# Fitting a minibinder to an acyl carrier protein

An acidic protein surface poses a chemical problem. Its carboxylates are comfortable in water, and a partner that covers them must make up for the water it displaces while also fitting any nonpolar side chains nearby. Our target, an acyl carrier protein from Actinomycetes, presents such a mixture along a mostly helical site. All structures and binding effects described here are computed, and none is measured.

Target sequence: MPNEDILKELKAIVEEVAGVDPEEVTEEKSFVDDLDVDSLSMVEIAVQAEDKFGVKIPDDQLANLKTVGDAVSYIATNK

Starting minibinder, 93 residues: NNASSEKDKAALKIKMFKIYLKIRRLVGDDENEDRLKEIAKYLHKLAKSIDKIKKASEVLRDALRKVRKTDSPKEKEKILKDILKALKEIEAQ

The two are predicted to dock like this:
């Protein structure tokens, strides 16, 4: 799955879970600092991403995914 | 080191919220929504301390076990009330 398709699906998840406008969700944005995603929403986004993309995101790896681009890269590498 | 401690806290916080999400899935309805939101607010407050995260996780694990054993809406509501009481006690420590 190309990174562009991963980003598109991730935008939909972030919008559903956290109410963030998909146009604001770009690879350089930090979930916490730029998009104001709280800890519960971040965990929920990760769970939905695991299901959508068929990947596993161990808890210690999730803690390292600070930007949207980090998440896209992780998913692309670990599909 | 403070960086290592922050990483450990983040992982424990993630585990705590995953247990909360499992509970929310099993008991979530319009009647329980406000109480579930209040529980989440307390979990965010407790998430600042590794000790309090561990205590909250124990409360949530016990509650999840109880929720899985019942179909009774009244019993599910009582379980959520008990969670909130326990989290308030942890926060006060």
């Amino acid at each position: 799955m190309p990174n562009e398709d991963i980003l598109k699906e991730l935008k939909a998840i972030v919008e559903e879970v956290a109410g963030v406008d998909p146009e604001e969700v770009t690879e350089e944005k930090s979930f916490v600092d730029d998009l104001d995603v709280d800890s519960l929403s971040m965990v929920e986004i990760a769970v939905q991403a695991e299901d959508k993309f068929g990947v596993k995101i161990p808890d210690d790896q999730l803690a390292n995914l600070k930007t949207v681009g980090d998440a896209v890269s992780y998913i692309a590498t670990n599909k | 080191n403070n960086a290592s401690s922050e990483k450990d806290k983040a992982a424990l916080k993630i585990k705590m919220f995953k247990i909360y999400l499992k509970i929310r899935r099993l008991v979530g309805d319009d009647e329980n929504e406000d109480r579930l939101k209040e529980i989440a607010k307390y979990l965010h407050k407790l998430a600042k301390s590794i000790d309090k995260i561990k205590k909250a996780s124990e409360v949530l694990r016990d509650a999840l076990r109880k929720v899985r054993k019942t179909d009774s809406p009244k019993e599910k509501e009582k379980i959520l009330k008990d969670i909130l009481k326990a989290l308030k006690e942890i926060e006060a420590q």

The binder initially meets the target mainly through its first helix, with Ile14, Phe17 and Leu21 against the patch around the target's Leu40 and Val43. Each trial mutates the template, meaning the best design so far, and is compared with it. Residues belong to the binder unless identified as the target's.

## Trial 1

If we make K7Q and A11I, do we lose affinity? No, we are predicted to gain a great deal.

Ala11, early in the first helix, only grazes the target's Asp59, whereas Ile11 rests against both Asp59 and Asp60. Gln7 stays peripheral like the lysine, brushing the target's Asp60, Asn64 and now Ala63. The unchanged Lys15 gains a salt bridge to the target's Asp59. The larger side chain at 11 plausibly fills a gap, although the two mutations are not tested separately. Both enter the template.

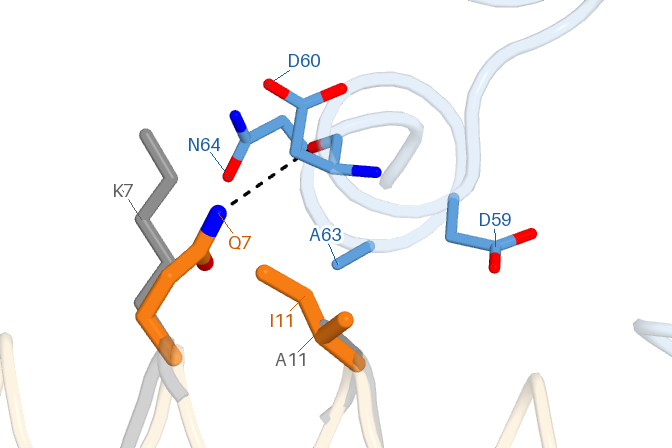
A11I and K7Q beside the target's Asp59, Asp60, Ala63 and Asn64, with old side chains gray, new ones orange and target residues blue. Throughout, dashed lines are the polar contacts of just the one model drawn; the text follows the consensus of the predictions, so the two can differ.

## Trial 2

In brief, what is the expected effect of Q7A, I14Y and F17Y on binding? They are expected to diminish it greatly.

The variant has no reliable bound model, so its contacts are unknown. In the template, Gln7 is marginal, Phe17 covers the target's Ser39, Leu40 and Val43, and Ile14 nestles among its Val43, Asp59, Leu62 and Ala63. A tyrosine ring may be too bulky for that niche.

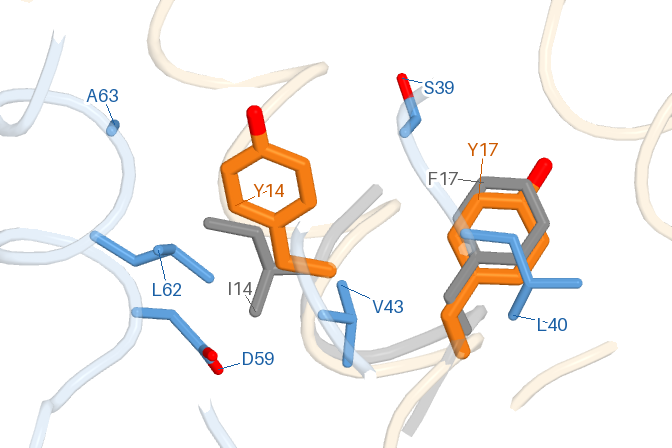
I14Y and F17Y with the target's Ser39, Leu40, Val43, Asp59, Leu62 and Ala63.

## Trial 3

Is the combination of K18M, A40K and H44I neutral for binding? No, it is predicted to be highly detrimental.

No convincing complex emerges. Lys18 lies against the target's Val43 and pairs with its Asp59, and methionine can imitate the carbon chain but not the charge. On the second helix, Ala40 skims the target's Leu40 and His44 leans on its Asp38. The lost salt bridge is one possible cause among these changes.

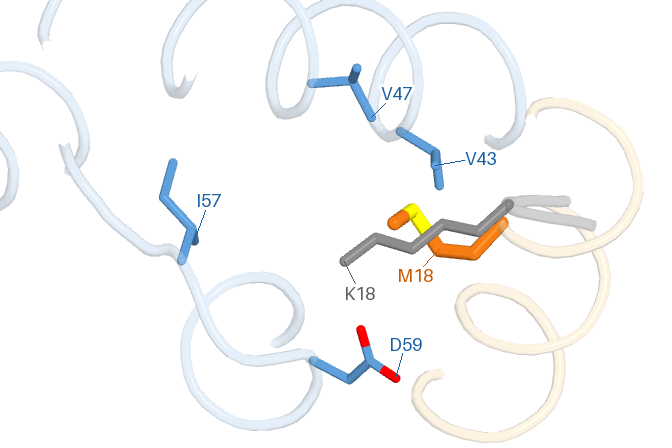
K18M near the target's Val43, Val47, Ile57 and Asp59.

## Trial 4

If we make A10K, I14N and H44R, do we lose affinity? Yes, predicted affinity falls sharply.

The binder finds no dependable placement. Ala10 only brushes the target's Ala63, and His44 touches its Asp38. Asparagine at 14 would put a polar amide against the target's Val43 and Leu62, which may outweigh any benefit from adding positive charge near an acidic surface.

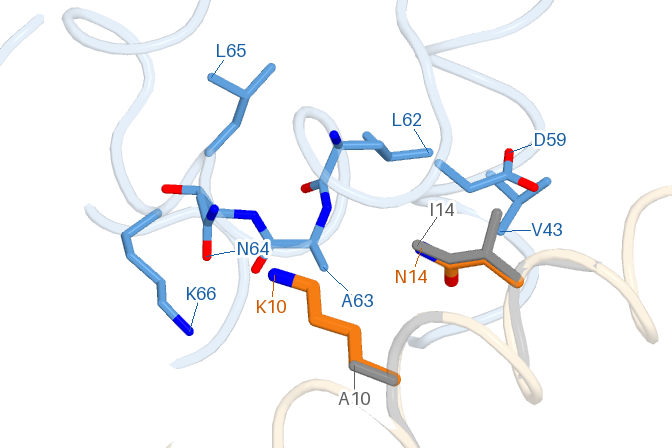
I14N and A10K, laid onto the template's pose, near the target's Val43, Asp59, Leu62 and Ala63.

## Trial 5

What should we expect from Q7L, K15H and Y20I? Binding is expected to be much weaker.

With no trustworthy bound structure, we can only consider what is given up. Besides the light contacts of Gln7, the template has Lys15 paired with the target's Asp59 and Tyr20 lying on its Leu40. Histidine is shorter than lysine and mostly uncharged, and isoleucine lacks the reach of a ring, so either could matter.

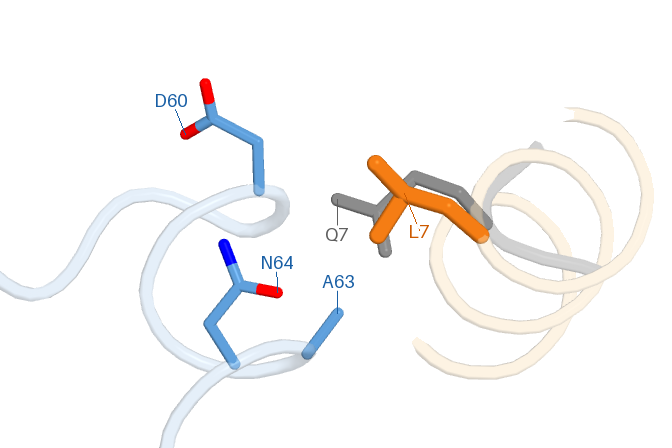
Q7L beside the target's Asp60, Ala63 and Asn64.

## Trial 6

Are K13M and L21V together a neutral change? No, they are strongly detrimental in the prediction.

Leu21 sits snugly against the target's Leu40, Val43 and Glu44, while the shorter valine scarcely reaches them. Met13 trades the lysine's hydrogen bond with the target's Ser39 for a packing contact, and His44 gains contact with the target's Leu40. Looser packing at 21 is a likely explanation.

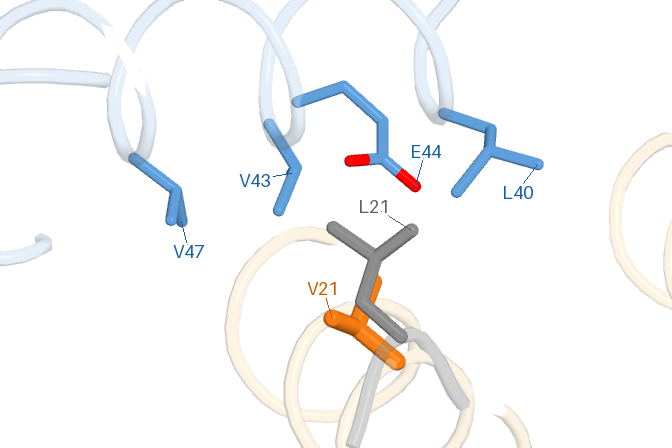
L21V facing the target's Leu40, Val43, Glu44 and Val47.

## Trial 7

Do we lose affinity with F17Y, L21Y and A40M? Yes, the computed loss is large.

The binding arrangement becomes uncertain. All three side chains grow, and all three originally touch the target's Leu40, Ala40 only lightly. Crowding is therefore plausible, particularly where a rigid ring replaces Leu21.

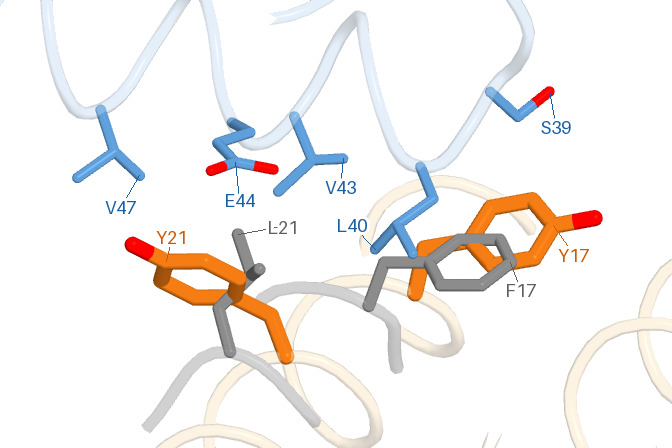
F17Y and L21Y with the target's Ser39, Leu40, Val43, Glu44 and Val47.

## Trial 8

What is the expected effect of K13M, F17Y and K18R? They are expected to enhance binding.

Arg18 gives up the lysine's packing on the target's Val43 but bridges its Glu50 as well as its Asp59, and hydrogen-bonds to the backbone of its loop residue Ile57. Arginine's broad guanidinium group suits this cluster of acceptors. Arg25, itself unchanged, gains a salt bridge to the target's Asp51. Met13 packs against the target's Ser39 in place of a hydrogen bond, and Tyr17 keeps the contacts of phenylalanine.

The arginine network is an attractive explanation, though no variant isolates it. K13M and F17Y are tolerated here, which suggests that their companions cause the losses in trials 2, 6 and 7. All three mutations join the template.

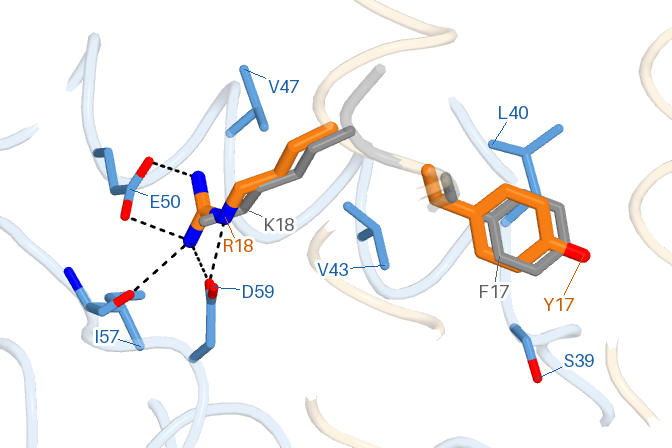
K18R and F17Y with the target's Ser39, Leu40, Val43, Glu50, Ile57 and Asp59.

## Trial 9

Is making K41D and K45R neutral for binding? Yes, it is predicted to be about neutral.

Neither second-helix position has a lasting contact with the target, before or after. That probably explains why even a charge reversal passes unnoticed. The template is unchanged.

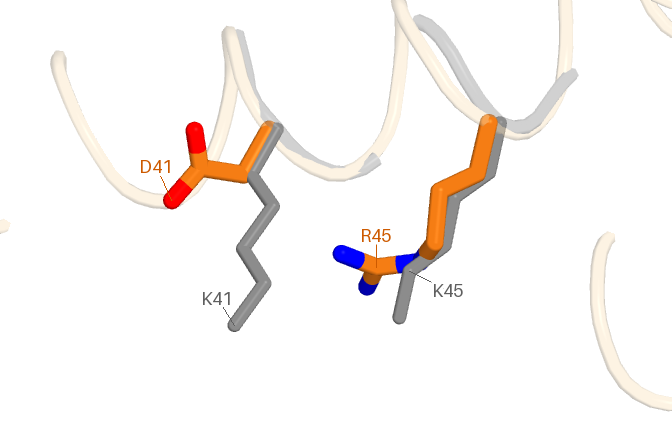
K41D and K45R, with no target residue close enough to draw.

## Trial 10

If we make A10I and H44M, do we lose affinity? No, predicted affinity is essentially kept.

Ile10 presses on the target's Ala63, which alanine merely grazes. His44 has no stable contact in this template, while Met44 reaches the target's Asp38 and Leu40. Tyr17 also gains a hydrogen bond to the target's Ser39. These added contacts bring no clear advantage, for reasons they do not reveal, and the mutations are not carried forward.

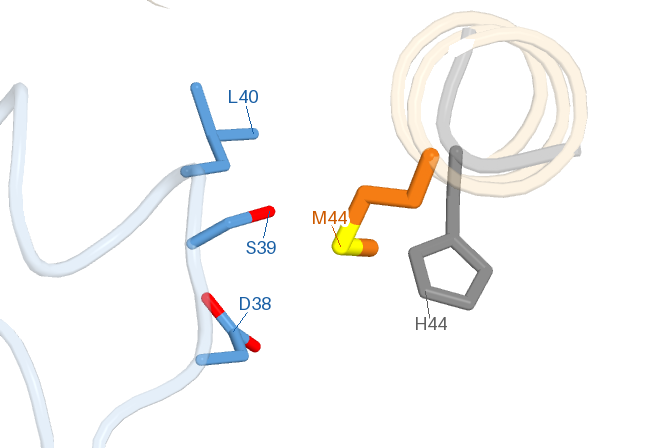
H44M beside the target's Asp38, Ser39 and Leu40.

## Trial 11

How are I14L, R18K and R25T expected to affect binding? They are expected to diminish it severely.

No credible complex is obtained. Threonine cannot replace the salt bridge from Arg25 to the target's Asp51. Lysine serves at 18 in earlier designs but offers fewer hydrogen bonds than arginine, and leucine branches differently from Ile14. Changes that look conservative may add up.

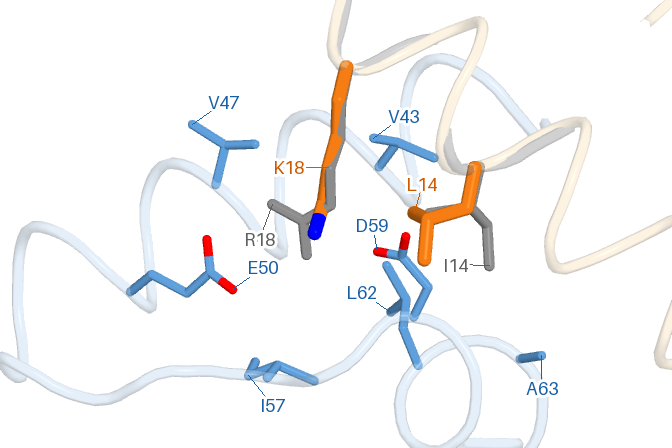
R18K and I14L, laid onto the template's pose, near the target's Val43, Glu50, Ile57, Asp59 and Leu62.

## Trial 12

Is the set I14L, K15I and R24Q neutral? No, it is modelled as very detrimental.

The binder cannot be placed with confidence. Lys15 and Arg24 pair with the target's Asp59 and Glu44, respectively, and both replacements are uncharged. Those losses could suffice, so we cannot tell whether leucine alone would fit at 14.

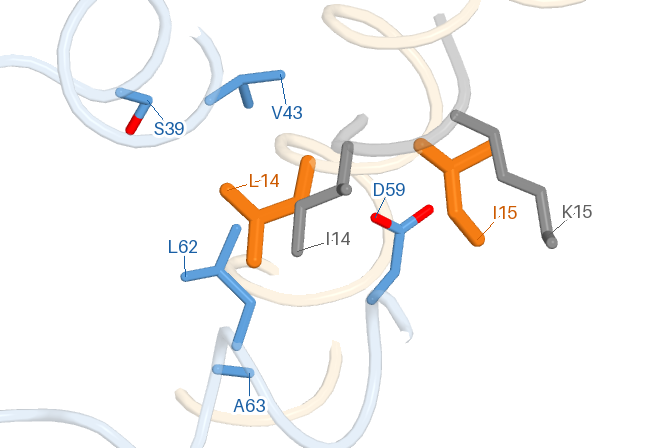
I14L and K15I near the target's Val43, Asp59, Leu62 and Ala63.

## Trial 13

Do A10V, K15L and R25F cost us affinity? Yes, predicted affinity drops steeply.

Val10 makes firmer contact than alanine with the target's Ala63. However, Leu15 only skims the target's Asp59, and Phe25 has no persistent contact where arginine pairs with the target's Asp51. Nonpolar side chains cannot complement these carboxylates, so the missing salt bridges probably drive the loss.

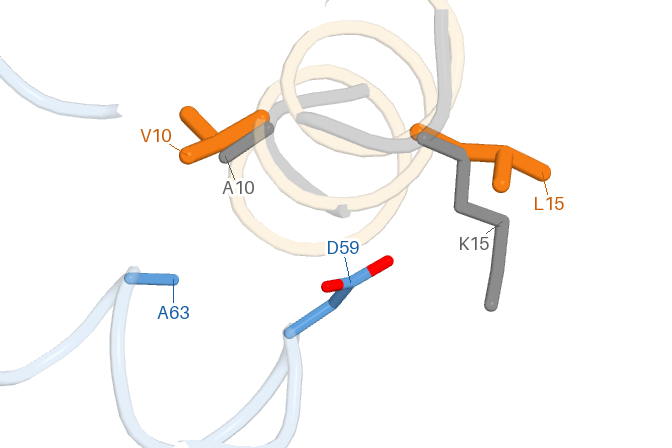
A10V and K15L with the target's Asp59 and Ala63.

## Trial 14

What is the expected effect of I14K, Y20V and A40L? A large reduction in binding is expected.

There is no reliable model of this complex. Although the target's Asp59 is close, lysine at 14 would bring charge into a largely nonpolar niche. Around the target's Leu40, valine withdraws the Tyr20 ring while leucine adds bulk where Ala40 barely reaches. Any of these could contribute.

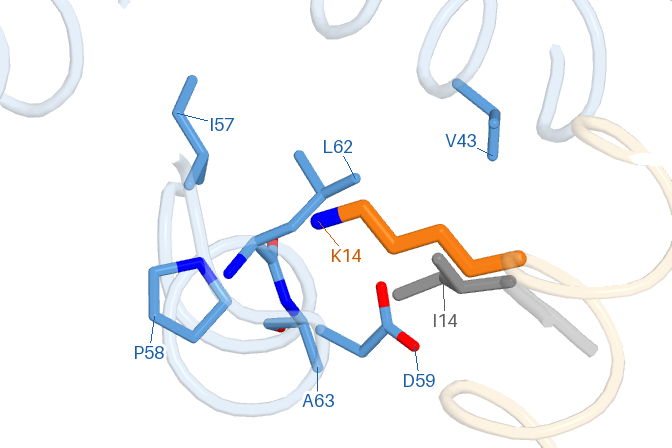
I14K, laid onto the template's pose, among the target's Val43, Ile57, Asp59, Leu62 and Ala63.

## Trial 15

Are L21G and R24S neutral as far as binding goes? No, the prediction is that they do substantial harm.

No well-defined complex results. Glycine removes the side chain that covers the target's Leu40 and Val43 and may destabilize the helix. Serine removes the salt bridge to the target's Glu44, so neighboring turns probably lose their hold together.

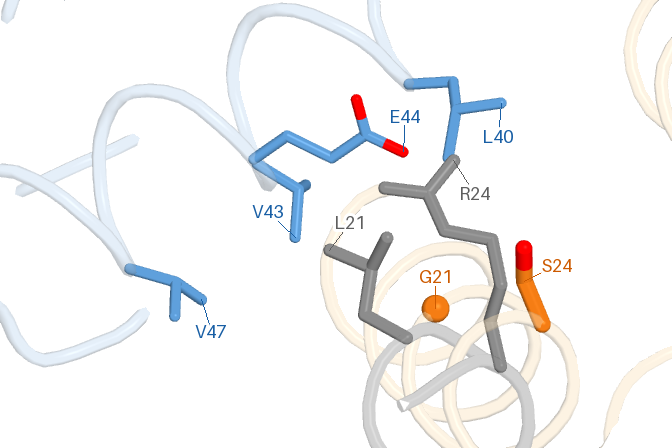
L21G and R24S opposite the target's Leu40, Val43, Glu44 and Val47.

## Trial 16

If we make R18M, L21I and R25N, do we lose affinity? Yes, computed affinity falls a long way.

The bound arrangement is unresolved. The two arginines supply the salt bridges to the target's Glu50 and Asp51, and Arg18 also holds its Asp59 and Ile57 backbone. Neither replacement is charged. Isoleucine, branched near the backbone like valine, may also fit poorly at 21.

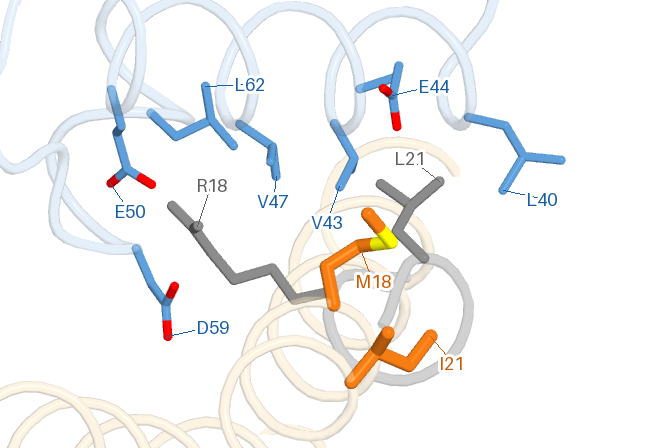
R18M and L21I with the target's Leu40, Val43, Glu44, Glu50 and Asp59.

## Trial 17

What do we expect Q7Y, Y20R and L21E to do to binding? They are expected to weaken it drastically.

No secure placement is found. Gln7 lies at the margin, but Tyr20 and Leu21 both cover the target's Leu40, and their replacements are charged. Glutamate at 21 would also face the target's Glu44, plausibly adding repulsion to the lost nonpolar contact.

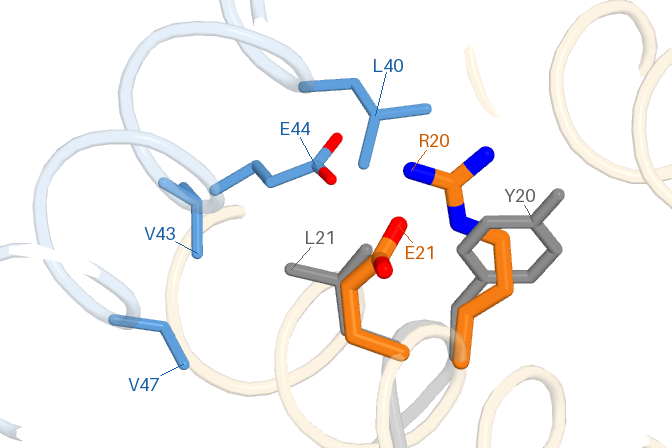
L21E and Y20R, laid onto the template's pose, near the target's Leu40, Val43, Glu44 and Val47.

## Trial 18

Is the pair D8A and R35I neutral? Yes, predicted binding is about the same.

Neither position 8 on the first helix nor position 35 on the second engages the target steadily, with either side chain. These charges appear dispensable for binding, and the template stays as it is.

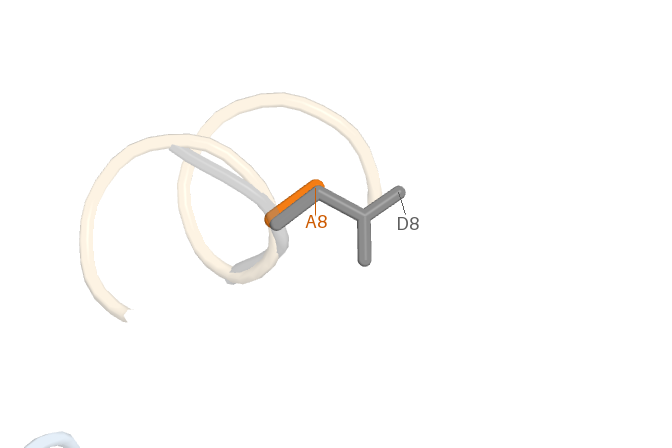
D8A, with no target residue near enough to draw.

## What this target wants

The best design is the template from trial 8, carrying K7Q, A11I, K13M, F17Y and K18R. It is predicted to bind far better than the starting design, and its interface is modelled with confidence.

Final sequence: NNASSEQDKAILMIKMYRIYLKIRRLVGDDENEDRLKEIAKYLHKLAKSIDKIKKASEVLRDALRKVRKTDSPKEKEKILKDILKALKEIEAQ

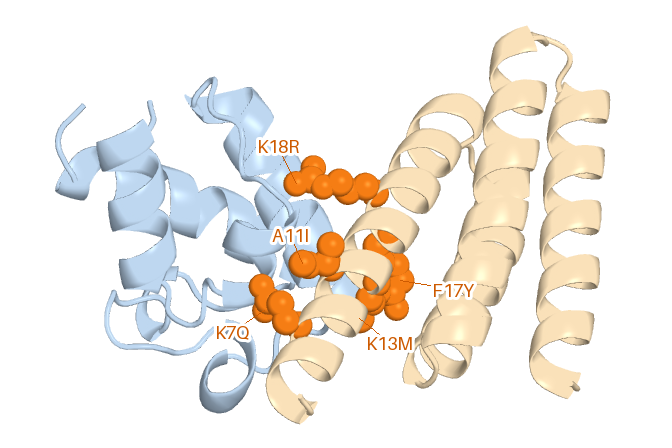
The final complex, with the target pale blue, the binder pale orange and side chains that differ from the start as orange spheres.

The predictions favor one helix with a closely fitted nonpolar face. Ile14 sits against the target's Val43, Leu62 and Ala63, and Leu21 against its Leu40 and Val43. Every variant replacing either fares much worse, though always with other mutations present. Aromatic rings at 17 and 20 cover the target's Leu40, with phenylalanine or tyrosine acceptable at 17. Ile11 extends the packing to the target's Asp59 and Asp60, and Met13 to its Ser39.

Around that face, the predictions favor long, positively charged side chains: Lys15 for the target's Asp59, Arg18 for its Glu50, Asp59 and Ile57 backbone, Arg24 for its Glu44, and Arg25 for its Asp51. They argue against removing these charges, resizing the side chains at 14 and 21, or putting polar groups there. Extra packing at 10 and 44 brings no clear predicted gain, and the changes tried at 8, 35, 41 and 45, which lack steady target contacts, make little difference.